The feature that set this site apart was a phenylalanine in a target loop, held out between a glycine and an asparagine, where a binder could cover it with nonpolar side chains. The target was an Enterocin A Immunity superfamily protein from Furfurilactobacillus siliginis; immunity proteins of this kind protect bacteria from bacteriocins. Beside the loop lay helices that mixed nonpolar residues with charged ones. The binder was a 66-residue minibinder with three helices. Every structure was modelled, and every effect on binding was a prediction read from those models, not a measurement.

Target sequence: MKQTEAIQQAAKDEVHELYNRLSQRTEQSVALLDITDVLMQVYRKIDTTERPEQLLDQLMNYIRNTSMVHHLHFSRDEEANIINLETLGTRVGFNSRSRSVVTKQEFYKLGEVVPQHSAK

Starting design: SEIEEFFERIKKVISPDNVSRYKEYIQIFEEYLEEDDDDDDYEEEKEELREIIKRLKELIEEVENQ

Modelled complex:
Amino acid sequence: MKQTEAIQQAAKDEVHELYNRLSQRTEQSVALLDITDVLMQVYRKIDTTERPEQLLDQLMNYIRNTSMVHHLHFSRDEEANIINLETLGTRVGFNSRSRSVVTKQEFYKLGEVVPQHSAK
Amino acid sequence: SEIEEFFERIKKVISPDNVSRYKEYIQIFEEYLEEDDDDDDYEEEKEELREIIKRLKELIEEVENQ
Repeated sequence: MKQTEAIQQAAKDEVHELYNRLSQRTEQSVALLDITDVLMQVYRKIDTTERPEQLLDQLMNYIRNTSMVHHLHFSRDEEANIINLETLGTRVGFNSRSRSVVTKQEFYKLGEVVPQHSAK
Repeated sequence: SEIEEFFERIKKVISPDNVSRYKEYIQIFEEYLEEDDDDDDYEEEKEELREIIKRLKELIEEVENQ
């Protein structure tokens, strides 16, 4: 119980920092906007989820896959936030990490509107 | 391995300015390992966590001795 709260609070801080850094970039691609949307969803849910380490694993899967597909490059400070989130998620072990591709819709509940972004 | 790749990434970003966060994470992990909730199903994961803690401590010492 106390351990879960410590993970939740640390994760919230890292998500908040990463969100702010990415949102402050002058150039906002569709992929970057999708990542910041997902970060906001994780920020809102991390306090109430029964398995914060699983939510973090899903988040890291999403970020790494999206960055790979869209050739996103992170600054040193942004990468530090990402690595810190990965560190907080390692409690479940590397063998237990999800291997399926995680999509943006997985961070939204049934019936929630998933924001759509497009290049105009 | 995934653990080796993970530590290679940490080495690129760790510095005297942020080492305190890793110390905080170590404390969180050690408290988890000390809890009375020792499930047999999670022993492999706990052993990996012990290795992660050990290597984090070594890395922190290297950073602080620079």

The loop phenylalanine was the target's Phe94. In the starting model, Glu2, Ile3 and Phe6 on the binder's first helix packed against it, while the second helix ran along the target's helices and the third approached the loop from the other side.

The first variant put leucine in place of Arg9 and asparagine in place of Ile52. It behaved as a binder predicted to be about equivalent to the starting design, which stayed the current lead. Arg9, on helix 1, had paired with the target's Glu86 but sat close to its like-charged Arg64; Leu9 kept only the packing on Ile83. Ile52, on helix 3, had grazed Thr90 and Phe94, whereas Asn52 hydrogen-bonded to the backbone of Val92. Gains and losses may have offset each other.

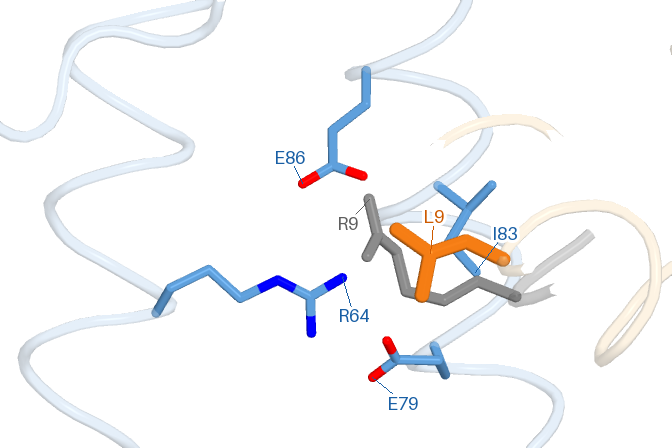
Leucine in place of the binder's Arg9 (old side chain gray, new one orange), near the target's Arg64, Glu79, Ile83 and Glu86 (blue). Dashes in these pictures mark polar contacts in a single prediction; the text goes by what most predictions agree on, which may be fewer bonds.

The next variant carried proline in place of Glu2 and lysine in place of Arg21. Introducing the pair into the binder was predicted to raise its affinity for the target, and it became the current lead. Pro2 still packed on Phe94. Lys21, on helix 2, kept the salt bridge to the target's Glu14 but not the one to Glu17, so the positive charge still had an acidic partner. The two mutations were not separated, and the contacts did not show where the gain came from.

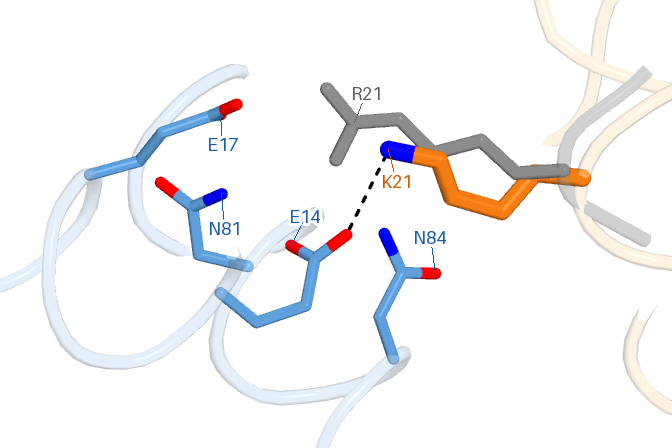
Lysine in place of the binder's Arg21, near the target's Glu14, Glu17, Asn81 and Asn84.

Then came methionine in place of Tyr22, on helix 2. The model made it an upgrade to binding, and the variant became the current lead. Tyr22 had hydrogen-bonded to the target's Asn84; Met22 only brushed Ile83 and Thr87. Nearby, the binder's Asn18 gained a hydrogen bond to the backbone of Ala80 and packed on that residue. A nonpolar side chain probably suited the surface by Ile83, and the new Asn18 contacts may have helped.

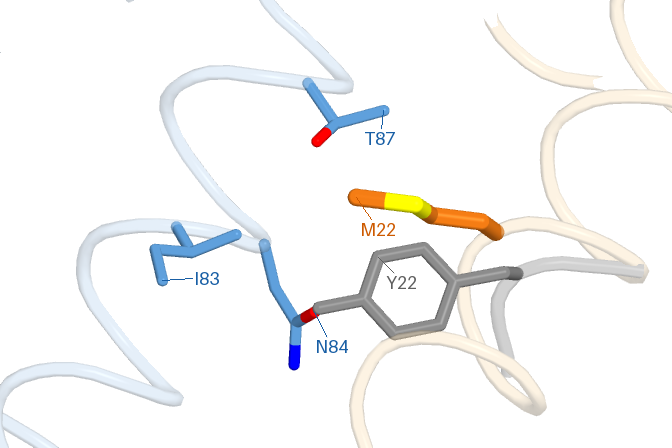
Methionine in place of the binder's Tyr22, near the target's Ile83, Asn84 and Thr87.

Another variant combined aspartate in place of Ser15 with histidine in place of Tyr32. In terms of predicted binding, it was a large step backward from the current lead, which was kept. Ser15, in a loop, had made no steady contact; Asp15 formed a salt bridge with the target's Arg76. His32, on helix 2, still packed on Gln3 and added a hydrogen bond to Arg91. These gains did not explain the drop, but Asn18 lost its hydrogen bonds to the Ala80 backbone and to Asn84.

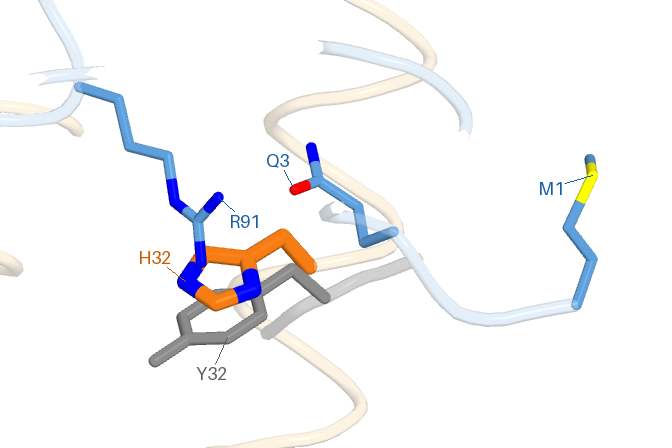
Histidine in place of the binder's Tyr32, near the target's Met1, Gln3 and Arg91.

Two tryptophans came next, in place of Ile3 on helix 1 and Glu35 in a loop. This variant behaved as a badly compromised binder in the predictions, and the lead did not change. Trp3 packed on Phe94, as Ile3 had, and Trp35 found the target's Met1 where Glu35 had touched nothing steadily. Asn18, however, lost its contacts with Ala80 and Ile83. The bulk of one or both tryptophans may have disturbed the fit.

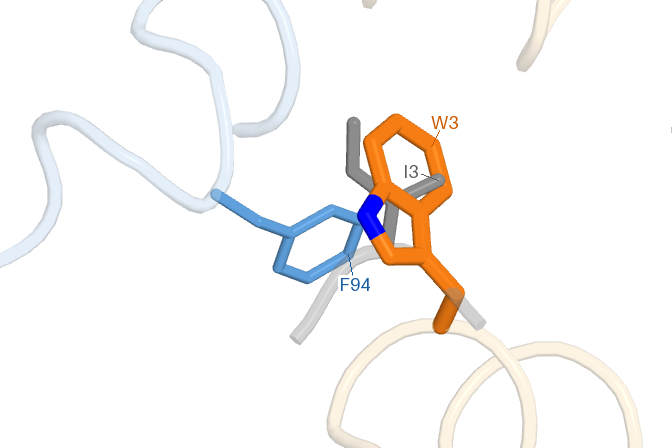
Tryptophan in place of the binder's Ile3, beside the target's Phe94.

Valine in place of Glu48, on helix 3, followed. Introducing it was predicted to lower the binder's affinity for the target, so the current lead stayed. Glu48 had packed on Gly93, next to Phe94; the shorter Val48 only skimmed that glycine. The mutation also removed a negative charge, and the Asn18 contacts with Ala80 disappeared again.

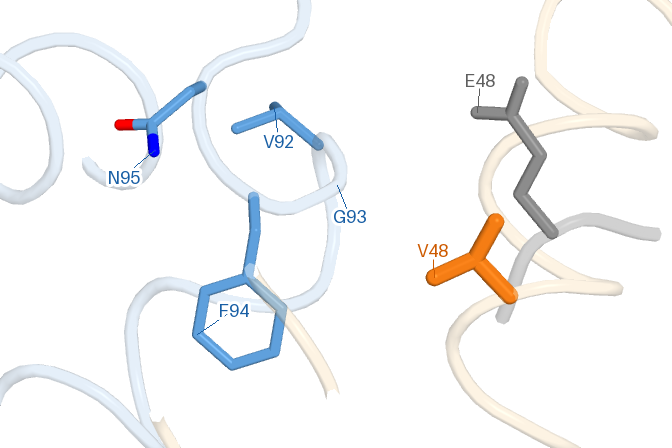
Valine in place of the binder's Glu48, near the target's Val92, Gly93, Phe94 and Asn95.

Aspartate in place of Glu45, also on helix 3, was by prediction a neutral edit for binding, about level with the current lead, which was kept. Glu45 had formed a salt bridge with the target's Arg51. Asp45, one carbon shorter, lost it and only grazed Gly93 and Phe94. The negative charge remained, which may be why so little changed.

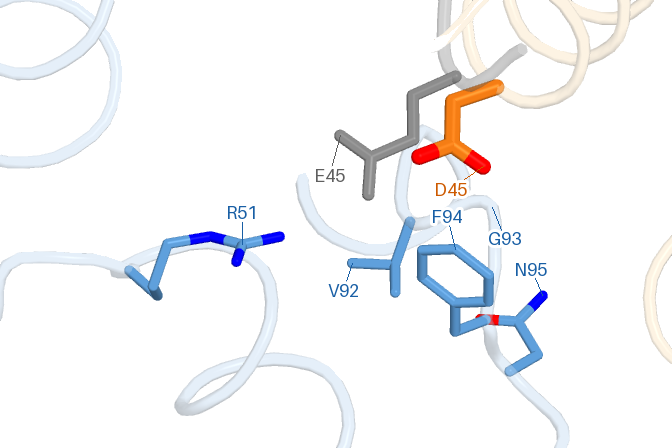
Aspartate in place of the binder's Glu45, near the target's Arg51, Val92, Gly93, Phe94 and Asn95.

The following variant joined lysine in place of Ile10 to glutamine in place of Glu45. In terms of predicted binding, it was far behind the current lead, which held its place. Lys10, on helix 1, still packed on the target's Ile83 and hydrogen-bonded to Thr87, but it brought a charge to a nonpolar contact. Gln45 was neutral and lost the salt bridge to Arg51. Either change could have contributed.

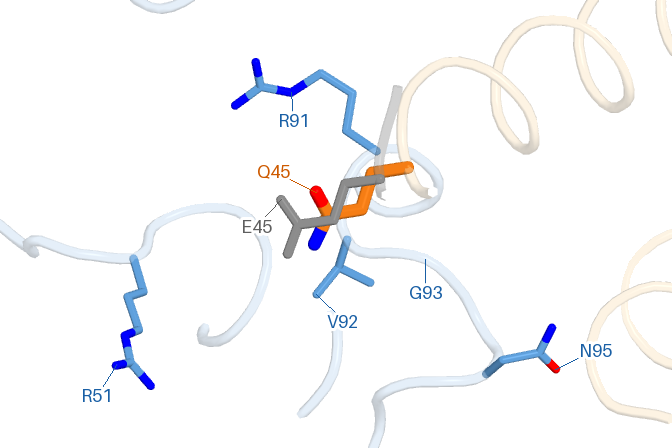
Glutamine in place of the binder's Glu45, near the target's Arg51, Arg91, Val92, Gly93 and Asn95.

Leucine in place of Arg9 was then tried alone on the current lead. This variant behaved as a much weaker binder in the predictions, and the lead remained. Arg9 had bridged to Glu86; Leu9 packed on Ile83 instead, and the whole binder shifted in the model. The same mutation, paired with Asn52, had been about neutral on the starting design. Losing the salt bridge may have cost more in this background, but the two results do not settle it.

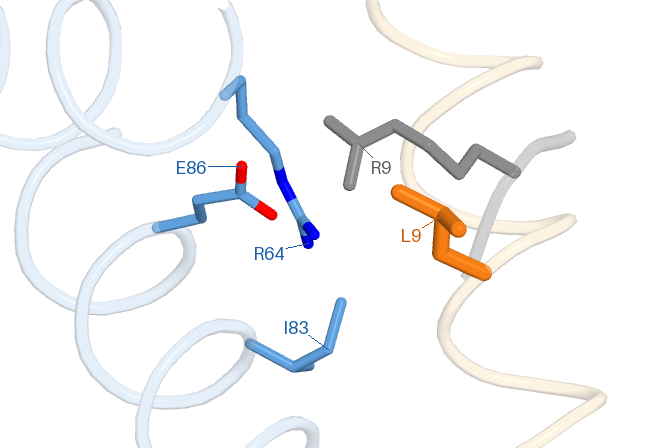
Leucine in place of the binder's Arg9 in the later background, near the target's Arg64, Ile83 and Glu86.

Isoleucine in place of Glu45 was next. Introducing it was predicted to lower affinity for the target sharply, and the current lead was retained. Ile45 lost the salt bridge to Arg51 and only grazed Arg91, Val92 and Gly93, while the binder moved on the target. With two arginines close by, a nonpolar side chain was probably a poor substitute for an acidic one.

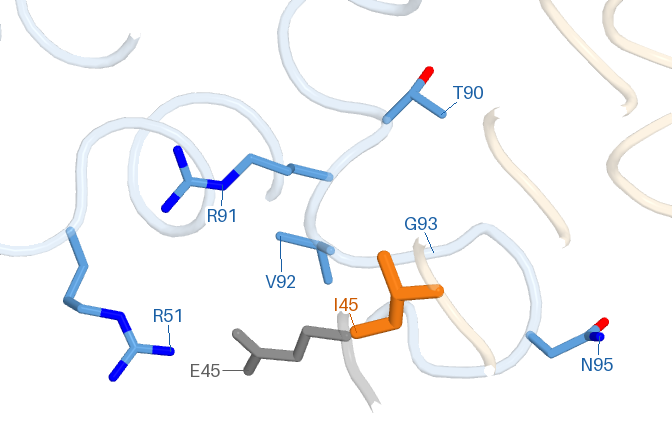
Isoleucine in place of the binder's Glu45, near the target's Arg51, Thr90, Arg91, Val92, Gly93 and Asn95.

Methionine in place of Glu48 was, by prediction, a downgrade to binding, and the current lead stood. Met48 was long and nonpolar, yet it only touched the edge of Phe94 and gave up the packing on Gly93. Length alone evidently did not replace the glutamate in the model; its negative charge may have mattered.

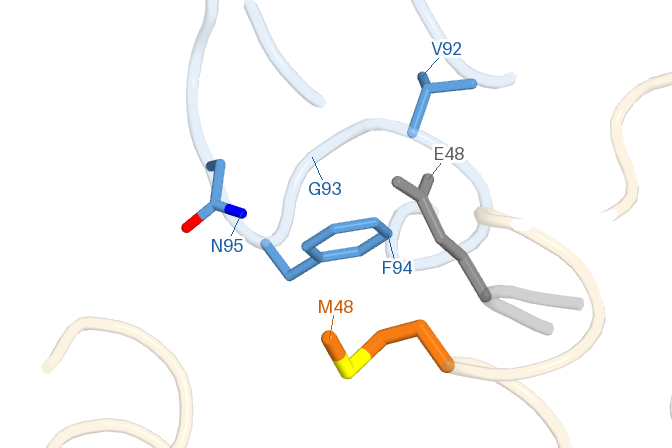
Methionine in place of the binder's Glu48, near the target's Val92, Gly93, Phe94 and Asn95.

Lysine in place of Glu48 reversed the charge at the same position. In terms of predicted binding, it was a large step backward from the current lead, which stayed. Lys48 made no steady contact with the target, and Asn18 lost its hold on Ala80. A positive charge appeared even less suitable here than a neutral side chain.

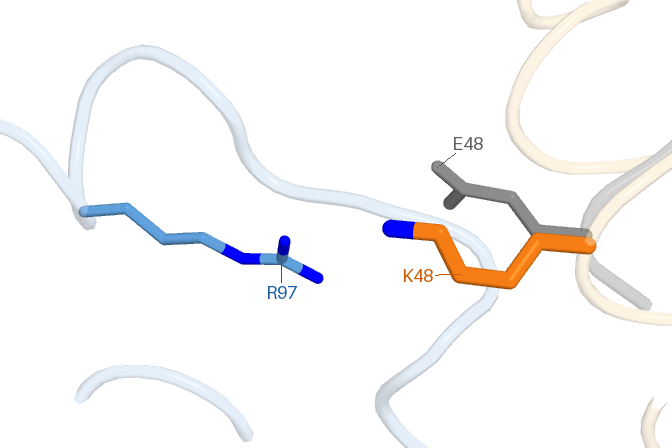
Lysine in place of the binder's Glu48, with the old binder laid onto the new pose, near the target's Arg97.

A further variant had isoleucine in place of Val13, on helix 1, and tyrosine in place of Ser15. It behaved as a compromised binder in the predictions, and the current lead was kept. Ile13 packed more fully on the target's Glu79 and Ile83, and Tyr15 reached Arg76. The added contacts did not explain the loss, though Asn18 again let go of the Ala80 backbone and Asn84.

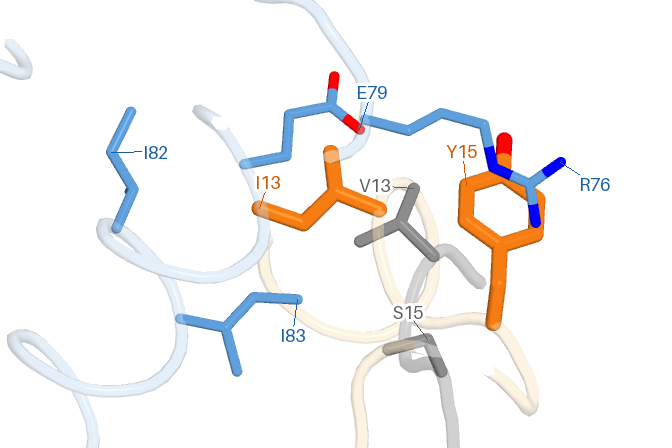
Isoleucine in place of the binder's Val13 and tyrosine in place of Ser15, near the target's Arg76, Glu79, Ile82 and Ile83.

Tyrosine in place of Phe29, on helix 2, added a single hydroxyl. Introducing it was predicted to lower the binder's affinity for the target, and the current lead remained. Phe29 had lightly touched Ile7, Thr87 and Leu88; Tyr29 packed on Ile7, Leu88 and Arg91 and hydrogen-bonded to the Leu88 backbone. Perhaps the polar group was unwelcome in this largely nonpolar spot, despite its new bond.

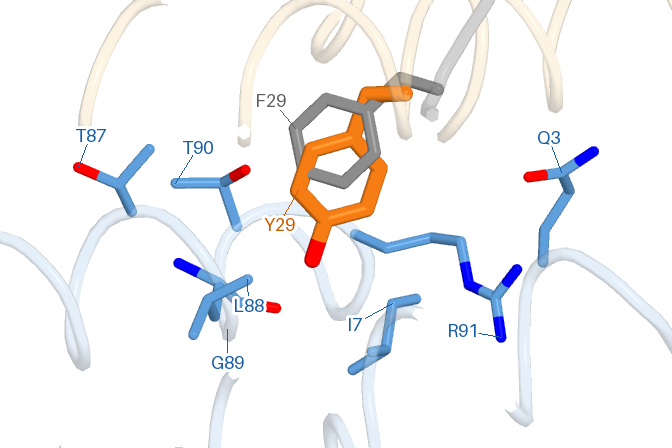
Tyrosine in place of the binder's Phe29, near the target's Gln3, Ile7, Thr87, Leu88, Gly89, Thr90 and Arg91.

Phenylalanine in place of Tyr32 took a hydroxyl away. The prediction made it an upgrade to binding, and the variant became the current lead. Phe32 packed on the target's Gln3 just as Tyr32 had, so the contacts gave little explanation; a less polar ring may simply have fitted better. The salt bridge from Glu45 to Arg51 was also lost, so that bridge was not essential to the gain.

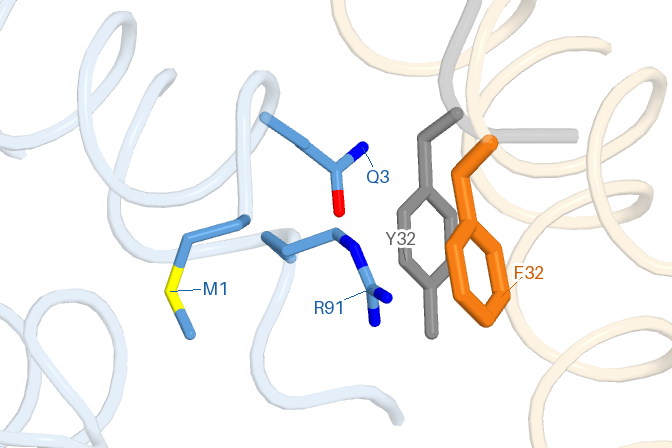
Phenylalanine in place of the binder's Tyr32, near the target's Met1, Gln3 and Arg91.

Phenylalanine in place of Tyr25 and histidine in place of Phe29 were then combined. In terms of predicted binding, the pair was far behind the current lead, which was kept. Phe25 held the packing of Tyr25 on Asn84, Thr87 and Leu88 and added Ala10. His29 hydrogen-bonded to the Thr87 backbone, but it put a polar ring where Phe29 had been, which may have hurt.

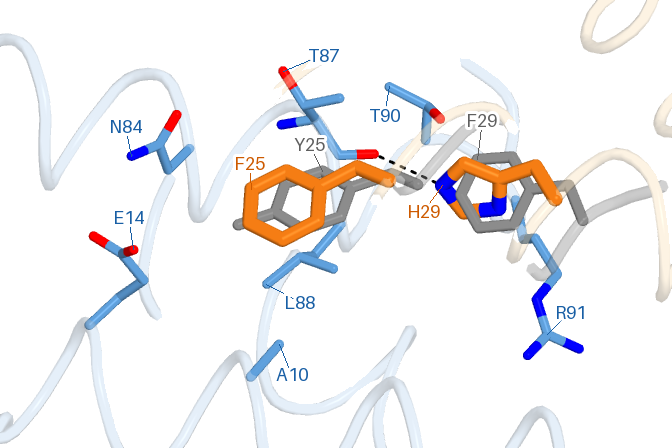
Phenylalanine in place of the binder's Tyr25 and histidine in place of Phe29, near the target's Ala10, Glu14, Asn84, Thr87, Leu88, Thr90 and Arg91.

Next, glycine replaced Glu31 near the end of helix 2, and serine replaced Asn65 near the end of helix 3. This variant behaved as an improved binder in the predictions and became the current lead. Neither original residue had made a steady contact; Gly31 merely brushed Gln3, and Ser65 touched nothing. Ile28 and Phe32 both gained packing on the target's Ile7, although the Ile28 backbone lost a hydrogen bond to Gln3. The smaller Gly31 may have eased this, but the mutations were not tested apart.

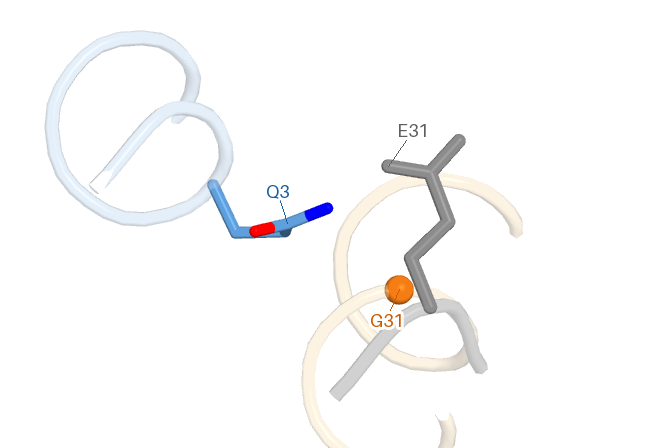
Glycine in place of the binder's Glu31, beside the target's Gln3.

The pairing of phenylalanine in place of Tyr25 with histidine in place of Phe29 was repeated on this new background. Introducing it was again predicted to lower affinity for the target by a large margin, and the current lead stayed. His29 kept its hydrogen bond to the Thr87 backbone and its packing on Leu88 but lost Arg91, and Asn18 once more lost Ala80. The polar ring remained a plausible cause, though Phe25 could not be cleared.

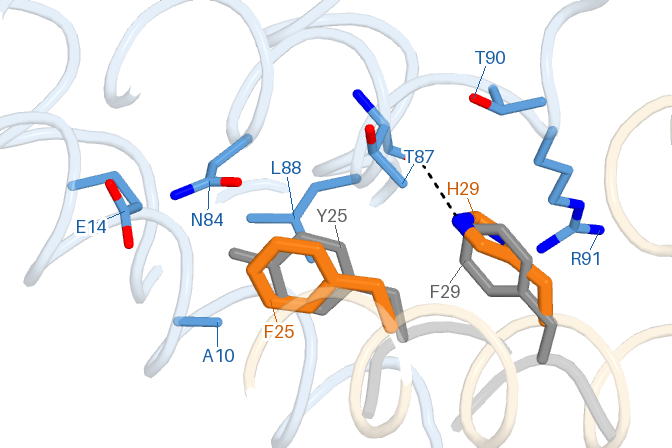
Phenylalanine in place of the binder's Tyr25 and histidine in place of Phe29 in the later background, near the target's Ala10, Glu14, Asn84, Thr87, Leu88, Thr90 and Arg91.

The best design overall was therefore the variant with Gly31 and Ser65, which also carried Pro2, Lys21, Met22 and Phe32. It was predicted to bind far better than the starting design.

Final design: SPIEEFFERIKKVISPDNVSKMKEYIQIFEGFLEEDDDDDDYEEEKEELREIIKRLKELIEEVESQ

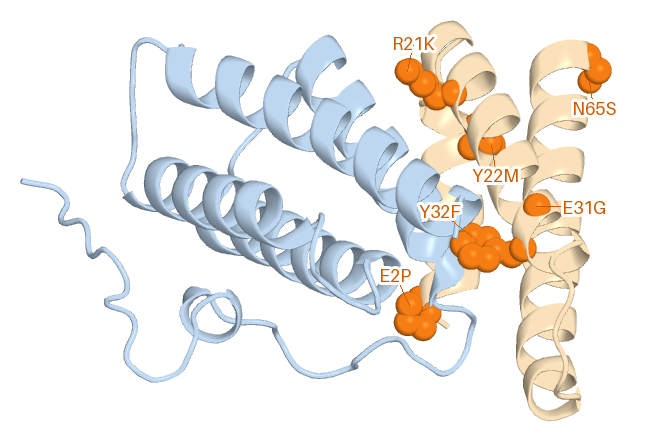
The whole final complex, with the target pale blue, the binder pale orange, and the side chains that differ from the starting design as orange spheres.

Taken together, the predictions favored a nonpolar cover over Phe94 and Thr90, supplied by the binder's Ile3, Phe6 and Ile52. Along the target's helices they favored Ile10 on Ile83, Ile28 and Phe32 around Ile7, and Phe29 against Leu88 and Arg91. Position 29 called for a plain aromatic ring: tyrosine lost ground there, and histidine did so in both of its paired tests. Position 22 favored methionine over tyrosine, and position 32 phenylalanine over tyrosine.

Charge mattered near the loop. Position 48 favored glutamate over valine, methionine and lysine, and position 45 favored an acidic side chain, with or without the bridge to Arg51. Arg9 was best kept for Glu86, although its value seemed to depend on background. Asn18 deserved protection: its contacts with Ala80 weakened or vanished in every variant that fell behind the lead, a useful warning sign but not a proven cause. The predictions advised against lysine at position 10 and tryptophan at positions 3 and 35 only tentatively, since those mutations were never tested alone.